User: How does a small protein grip a helical surface where greasy side chains lie among histidines, serines and charged groups? That is the problem at this site on septicolysin, from Bacillales.

The target sequence is: MKITLAQAINLLSSLHKKVSDLHVELINIHVIEVPKGETYTPFERTVKVVLQEFTDIQQDLLELKESIQQANLHNQVEWDGSSISMTRAIETAKQLRERLDLLKMMATTQKREYNVHHRSGAIMERIALFDPAAYKKQAEKLSRQVELLSSRIDKVNYTVEIEVPLAAKYLEA

The starting minibinder is: MNVLAKLRGKSKRKQRQILEALLTYFKINLDASPEDAEEAARLIEEGKFEEAAEILDEIFDKAFQ

A model of the two together, with the target as the first chain:
């Protein structure tokens, strides 16, 4: 079945949710608590069946993740004057977002603040050792770059198709 | 993800088991940040299961943003 890279990523999320639900089910059914000497009603599903479904979905997760990783290595995004793989583009976007968070923290720092030291009662001055307005300008520029890179990644995610035979099992009505 | 809904109607013992299993799964498979993982673990240890569930939902959402 051919699906977009975006659809494959959504399927990956869905399979992680299914495995999470199987973990919860296993915890619910692996033991039962009843008063000593009393009988109990067997659960509809057995531990063996739940574990088999768990391992079956794990195999599908391995195959799907490999397919996505191959697609990310073999498809490209134009960035900073050159063509880079989707793998590199995605990691670059993560690093830029981390840097943007740091620049935003610097940009929102007050140039000078006064506080009372809670132990001594002395009036303290907190002084920024940098120019917050300059960092605000850098953050704004970086934010636009993050948006541009994210948009280019999204375009690849929504246009590239990959062959995922297992998708028929999960996506067909 | 709605981890809190998965705890509904369970004993405290089962709720802790569920949260610990999901935290372990998310740490291994979803690349949870050390800060989020440590906070969730602390909340589970302290019996603050609703707060731990919220952190686990955040970990899941970040993995697929």
């Amino acid at each position: 079945m051919k699906i977009t890279l975006a659809q494959a990523i959504n399927l990956l999320s869905s399979l992680h949710k299914k495995v999470s639900d199987l973990h919860v089910e296993l915890i619910n059914i692996h033991v039962i608590e009843v008063p000593k000497g009393e009988t109990y009603t067997p659960f509809e599903r057995t531990v063996k069946v739940v574990l088999q479904e768990f391992t079956d979905i794990q195999q599908d997760l391995l195959e799907l993740k490999e397919s996505i990783q191959q697609a990310n290595l073999h498809n490209q995004v134009e960035w900073d004057g050159s063509s880079i793989s989707m793998t590199r583009a995605i990691e670059t976007a993560k690093q830029l977002r981390e840097r943007l968070d740091l620049l935003k923290m610097m940009a929102t720092t007050q140039k000078r603040e006064y506080n009372v030291h809670h132990r001594s009662g002395a009036i303290m001055e907190r002084i920024a050792l940098f120019d917050p307005a300059a960092y605000k300008k850098q953050a704004e520029k970086l934010s636009r770059q993050v948006e541009l890179l994210s948009s280019r990644i999204d375009k690849v995610n929504y246009t590239v198709e990959i062959e995922v035979p297992l998708a028929a099992k999960y996506l067909e009505a | 993800m709605n981890v809190l809904a998965k705890l509904r109607g369970k004993s405290k013992r089962k709720q802790r088991q569920i949260l610990e299993a999901l935290l372990t799964y998310f740490k291994i498979n979803l690349d949870a940040s050390p800060e989020d993982a440590e906070e969730a673990a602390r909340l589970i240890e302290e019996g603050k299961f609703e707060e731990a569930a919220e952190i686990l939902d955040e970990i899941f959402d970040k993995a697929f943003q």

Reply: It has to cover the nonpolar patches while leaving the polar groups with partners or water. Every structure and binding outcome here is computed, not measured. Each design mutates the reference, the best binder so far, and is compared with it.

User: Take I18G, L30Y and F60L. In the binder's second helix, Ile18 rests on the target's Val24 and Ile27, and Leu30 on its His16. Phe60, in the fourth helix, meets target His16 and Lys17.

Reply: Together they are expected to hurt badly, and no reliable bound structure emerges. Glycine removes a hydrophobic side chain and tends to loosen helices, but the blame cannot be apportioned.

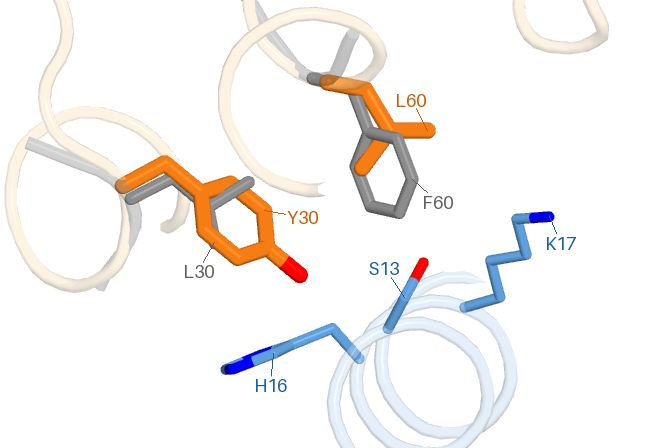
F60L and L30Y, laid onto the earlier design's pose near target Ser13, His16 and Lys17, with old side chains gray, new ones orange and target residues blue. These views use one predicted model apiece and draw its polar contacts as dashes; the text goes by what most predictions agree on, which may be fewer bonds.

User: What about K14R with L30S? Binder Lys14 hydrogen-bonds to the backbone of target Asn28, and Leu30 covers target His16.

Reply: This is expected to be a much weaker binder. Arg14 keeps that bond and adds another to Asn28, but Ser30 loses hold of the target and several other contacts slip. Uncovering His16 may outweigh the gain.

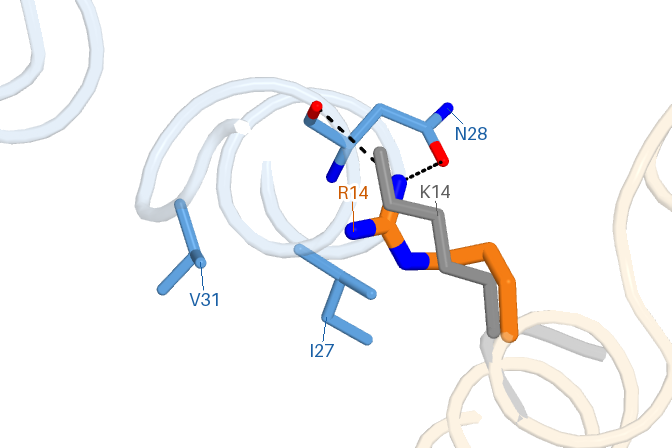
K14R beside target Ile27, Asn28 and Val31.

User: And M1E, Y25R and L30M? Binder Met1 touches target Lys17 and Ser20. Tyr25 hydrogen-bonds to target His16 and lies against Val19 and His23, while Leu30 also contacts His16.

Reply: The set is expected to hurt greatly. Glu1 makes no lasting contact, though Met30 still reaches His16. Arg25 bonds to target His16 and Ser20 but leaves His23, so polar bonds may be a poor substitute for the ring's packing.

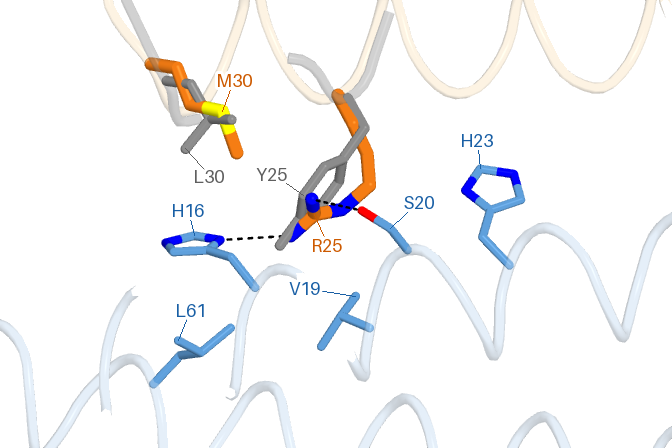
Y25R and L30M with target His16, Val19, Ser20, His23 and Leu61.

User: Suppose we combine K10N, Y25L and F64S. The binder's loop residue Lys10 touches target Asn28, Tyr25 spans His16, Val19 and His23, and Phe64 sits against the target's Leu12, Ser13 and His16.

Reply: A far weaker binder is expected, with no dependable placement on the target. Losing both rings around His16 is a plausible cause.

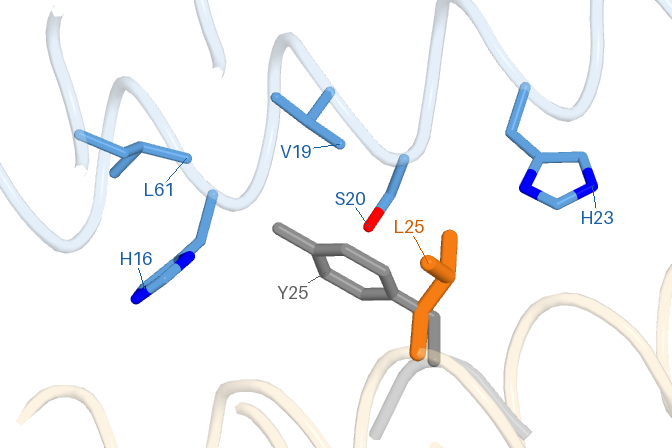
Y25L near target His16, Val19, Ser20, His23 and Leu61.

User: How do K14M, L30T and F64T fare? Binder Lys14 bonds to target Asn28, while Leu30 and Phe64 share target His16.

Reply: They are expected to hurt severely, and the binding arrangement becomes uncertain. Methionine cannot donate lysine's hydrogen bond, and the threonines probably cover too little surface.

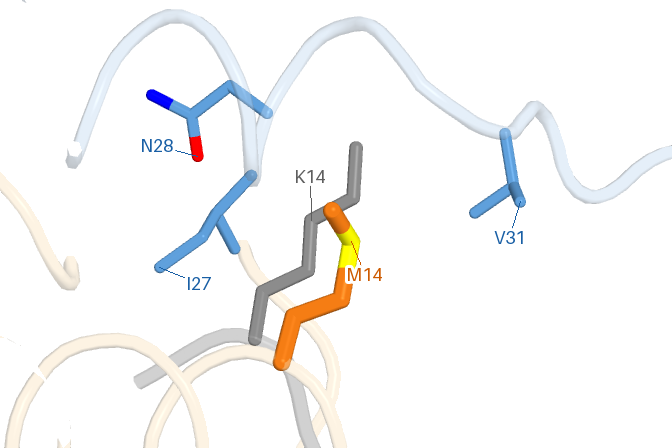
K14M near target Ile27, Asn28 and Val31.

User: Consider A21M, L22Y and F64V. Binder Ala21 grazes target His23 and Ile27, Leu22 rests on Ser20, and Phe64 covers Leu12, Ser13 and His16.

Reply: Expect a much weaker binder, without a trustworthy model of the complex. The larger residues might crowd the middle of the interface while valine underfills its end.

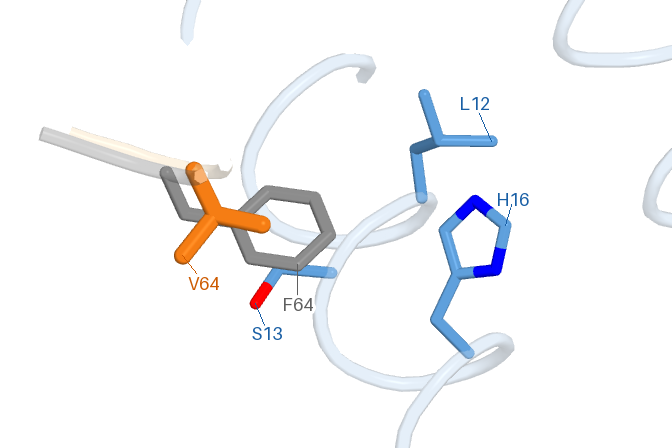
F64V near target Leu12, Ser13 and His16.

User: What of Y25L, F26H and F60Q? The binder's Tyr25 and Phe60 both contact target His16, and Phe26 only brushes target Ser20.

Reply: These are expected to hurt heavily, and the binder finds no convincing position. Stripping aromatic surface from around His16 could explain it, although no mutation is tested alone.

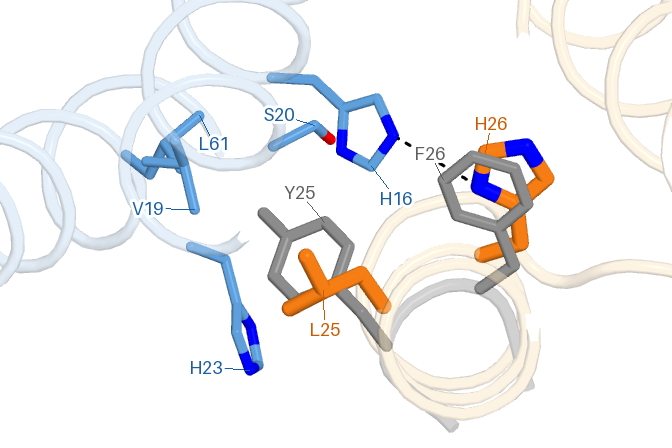
Y25L and F26H near target His16, Val19, Ser20, His23 and Leu61.

User: And Q17L with D31G? Binder Gln17 leans on target Ile27, whereas Asp31, in a loop, has no regular partner on the target.

Reply: The pair is expected to help, and this design becomes the reference. Leu17 keeps the Ile27 contact, plausibly a better match of hydrocarbon to hydrocarbon. Gly31 stays off the target but might ease the loop's turn, so either could be responsible.

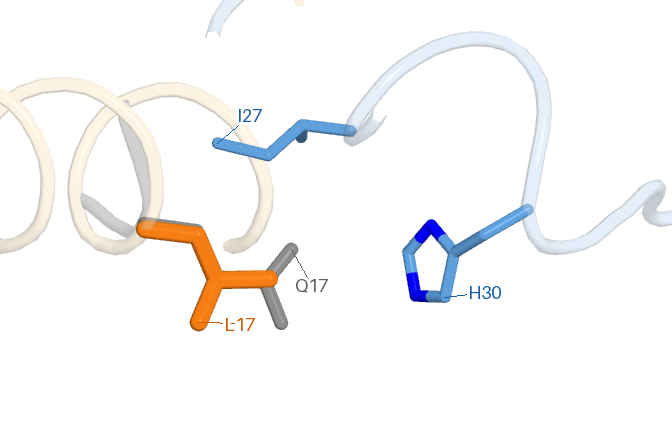
Q17L beside target Ile27 and His30.

User: Now take K10H and L22R. Binder Lys10 touches target Asn28, and in this reference Leu22 lies against target Ser20 and His23.

Reply: A weaker binder is expected. His10 hardly reaches Asn28. Arg22 hydrogen-bonds to target Ser20, forms a salt bridge with Asp21 and touches Val24, but binder Leu17 and Ile18 both leave target Ile27. The new polar contacts may come at the cost of that hydrophobic packing.

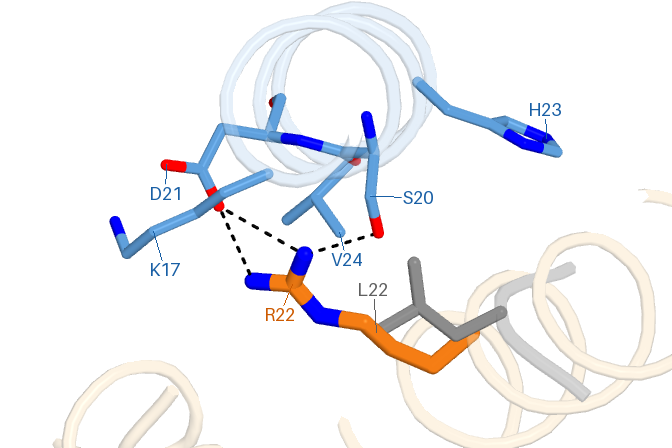
L22R among target Lys17, Ser20, Asp21, His23 and Val24.

User: What happens with K6A, A21M and F64E? Lys6, in the binder's first helix, makes a salt bridge with target Asp21 and touches Val24. Binder Ala21 skims target His23 and Ile27, and Phe64 covers Leu12, Ser13 and His16.

Reply: The combination is expected to hurt a great deal. Met21 now packs against His23 and Ile27, but Ala6 keeps only Val24, and Glu64 bonds to Ser13 while abandoning Leu12 and His16. The lost salt bridge and ring probably outweigh the additions.

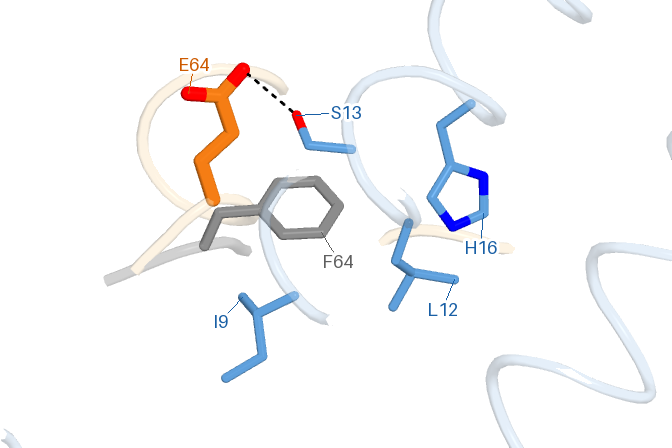
F64E near target Ile9, Leu12, Ser13 and His16.

User: How about K6S and F26L? Binder Lys6 engages target Asp21 and Val24, and Phe26 lies just within reach of Ser20.

Reply: This design is expected to bind far more weakly. Ser6 loses Asp21 and scarcely meets Val24, Leu26 is out of contact, and binder Leu17 slips off target Ile27. Serine seems too short to do lysine's job.

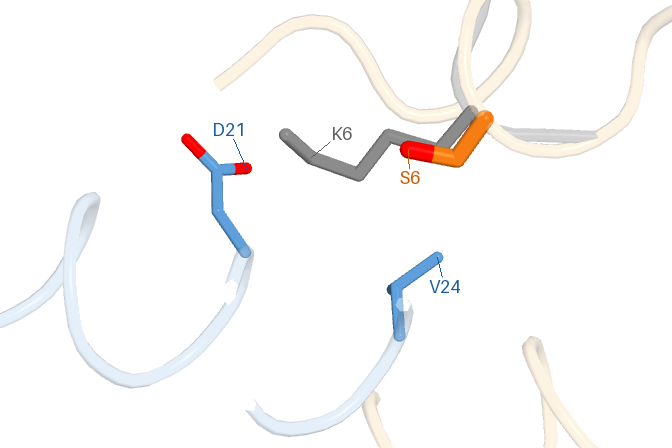
K6S near target Asp21 and Val24.

User: And L17V with F60T? Binder Leu17 contacts target Ile27, while Phe60 currently spans the target's Ser13, His16 and Lys17.

Reply: They are expected to hurt sharply. Val17 still touches Ile27, but Thr60 retains only target Lys17. That points to the missing ring, though both replacements are also poorer helix formers.

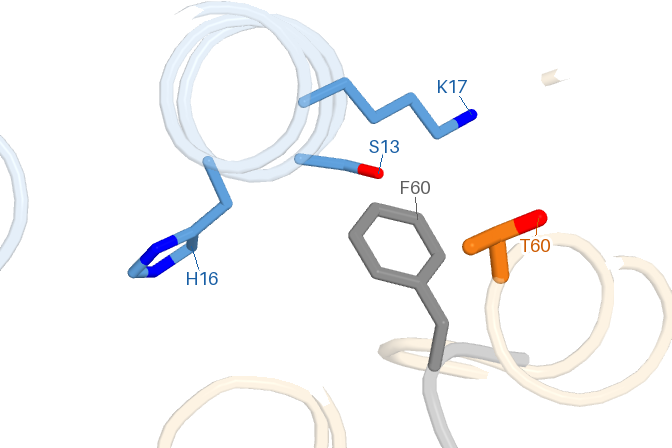
F60T near target Ser13, His16 and Lys17.

User: What about K10D and F60Y? Binder Lys10 rests on target Asn28, and Phe60 on Ser13, His16 and Lys17.

Reply: A much weaker binder is expected. Asp10 makes only glancing contact with Asn28. Tyr60 hydrogen-bonds to the side chain and backbone of target Ser13 but no longer packs against His16 or Lys17. Its hydroxyl may pull the ring out of place, though the charge reversal could also matter.

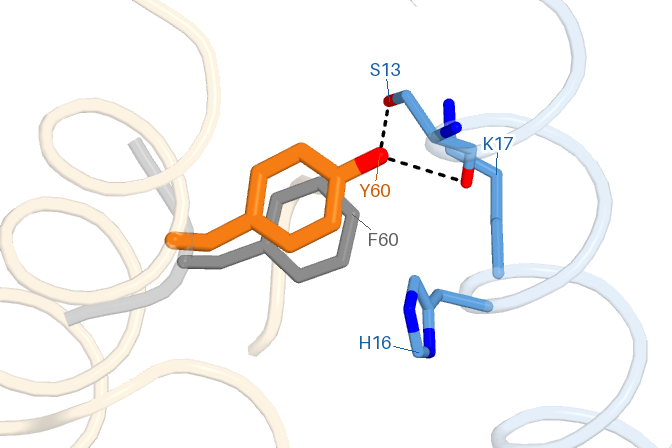
F60Y near target Ser13, His16 and Lys17.

User: Consider K6Y, F26Y and F49Y. Binder Lys6 pairs with target Asp21 and touches Val24, Phe26 grazes Ser20, and Phe49, in the fourth helix, has no stable target contact.

Reply: This is expected to be a stronger binder, and it becomes the reference. Tyr6 lies across target Ser20, Asp21 and Val24 and hydrogen-bonds to Asp21. Tyr26 bonds to Ser20, while Tyr49 stays off the target. Binder Lys10 lets go of Asn28, and Phe60 of Ser13. Broader packing with satisfied hydroxyls probably compensates for those losses and the salt bridge, but no single tyrosine can take the credit.

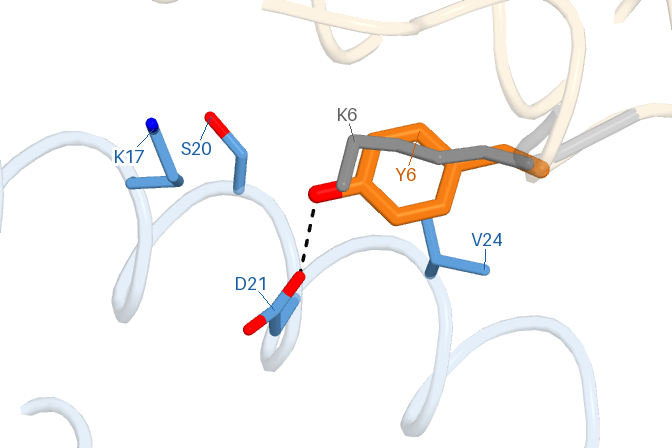
K6Y beside target Lys17, Ser20, Asp21 and Val24.

User: What do L19V and E58R do? Neither Leu19, in the binder's second helix, nor Glu58, in its fourth, steadily touches the target.

Reply: They are expected to make little difference, so the reference stands. The new side chains also stay clear of the target, which probably explains the tolerance.

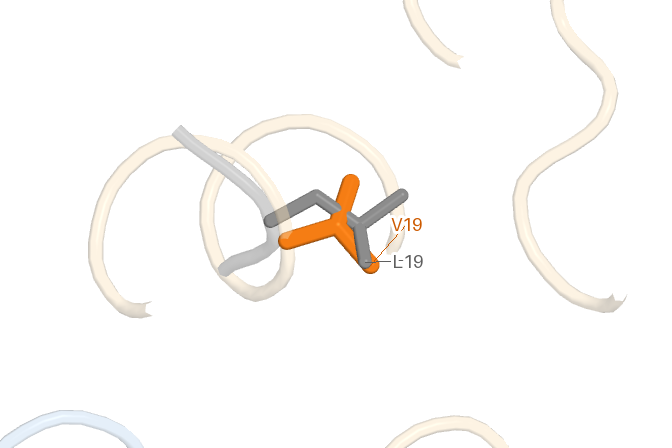
L19V, with no target residue close enough to draw.

User: And Y6N, L30F and F64V? Binder Tyr6 covers target Ser20, Asp21 and Val24, Leu30 meets His16, and Phe64 lies on Leu12, Ser13 and His16.

Reply: These are expected to hurt substantially, leaving no credible bound arrangement. Rings vanish from separate parts of the interface, and a new one at position 30 apparently cannot make up for them.

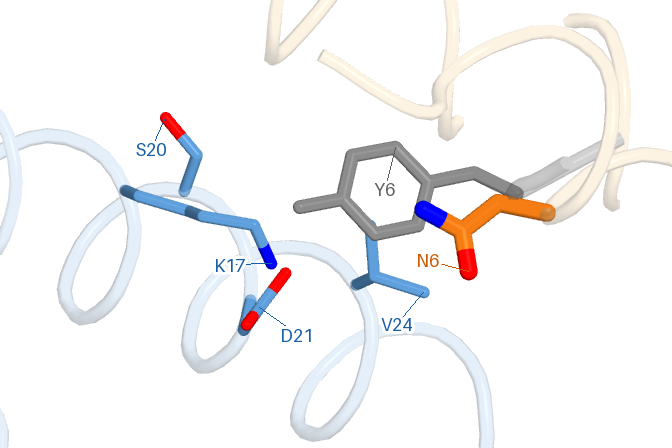
Y6N near target Lys17, Ser20, Asp21 and Val24.

User: How about S11D and I28D? Binder Ser11 is in a loop and Ile28 in the second helix, both without lasting target contacts.

Reply: Binding is expected to stay about the same, and the reference is kept. Asp11 comes near the like-charged target Glu33, and Asp28 remains out of contact. Binder Lys14 gains target Ile27 while Leu22 loses His23. These shifts may be minor or may cancel.

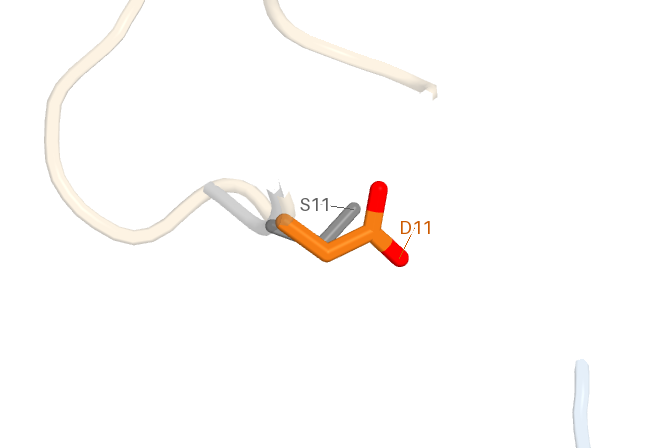
S11D, with no target residue near enough to be shown.

User: Which design is best overall?

Reply: The one carrying Q17L, D31G, K6Y, F26Y and F49Y. It is expected to be a much stronger binder than the start, and its interface is modelled with confidence.

Its sequence is: MNVLAYLRGKSKRKQRLILEALLTYYKINLGASPEDAEEAARLIEEGKYEEAAEILDEIFDKAFQ

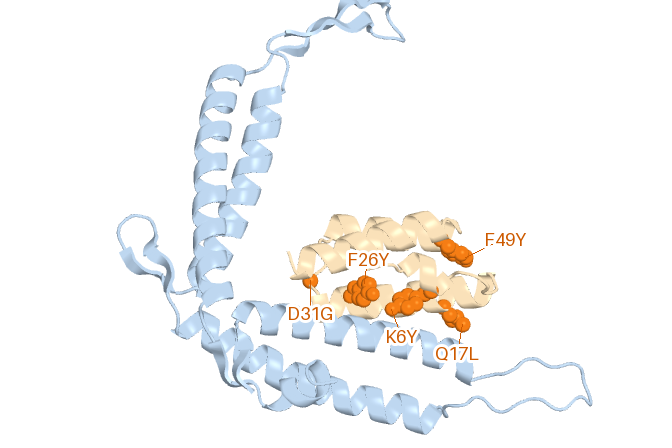
The final complex, with the target pale blue, the binder pale orange and side chains that differ from the start as orange spheres.

User: So what does this target want from a binder?

Reply: The predictions favor broad hydrophobic and aromatic coverage, with hydrogen bonds that preserve the packing. Around target His16, they favor binder Tyr25, Leu30, Phe60 and Phe64. Further along, binder Leu22 covers target Ser20 and His23, and Leu17 and Ile18 supply aliphatic surface for the target's Ile27, with Ile18 also meeting Val24. Tyrosines at binder positions 6 and 26 suit target Asp21 and Ser20, respectively.

They disfavor small side chains at position 6, shrinking or charging the residues around His16, and trading packing for polar bonds, as with Arg22, Arg25, Tyr60 or Glu64. Binder positions 11, 19, 28 and 58 appear more tolerant. Because the mutations always come in groups, each preference at a single position remains an inference.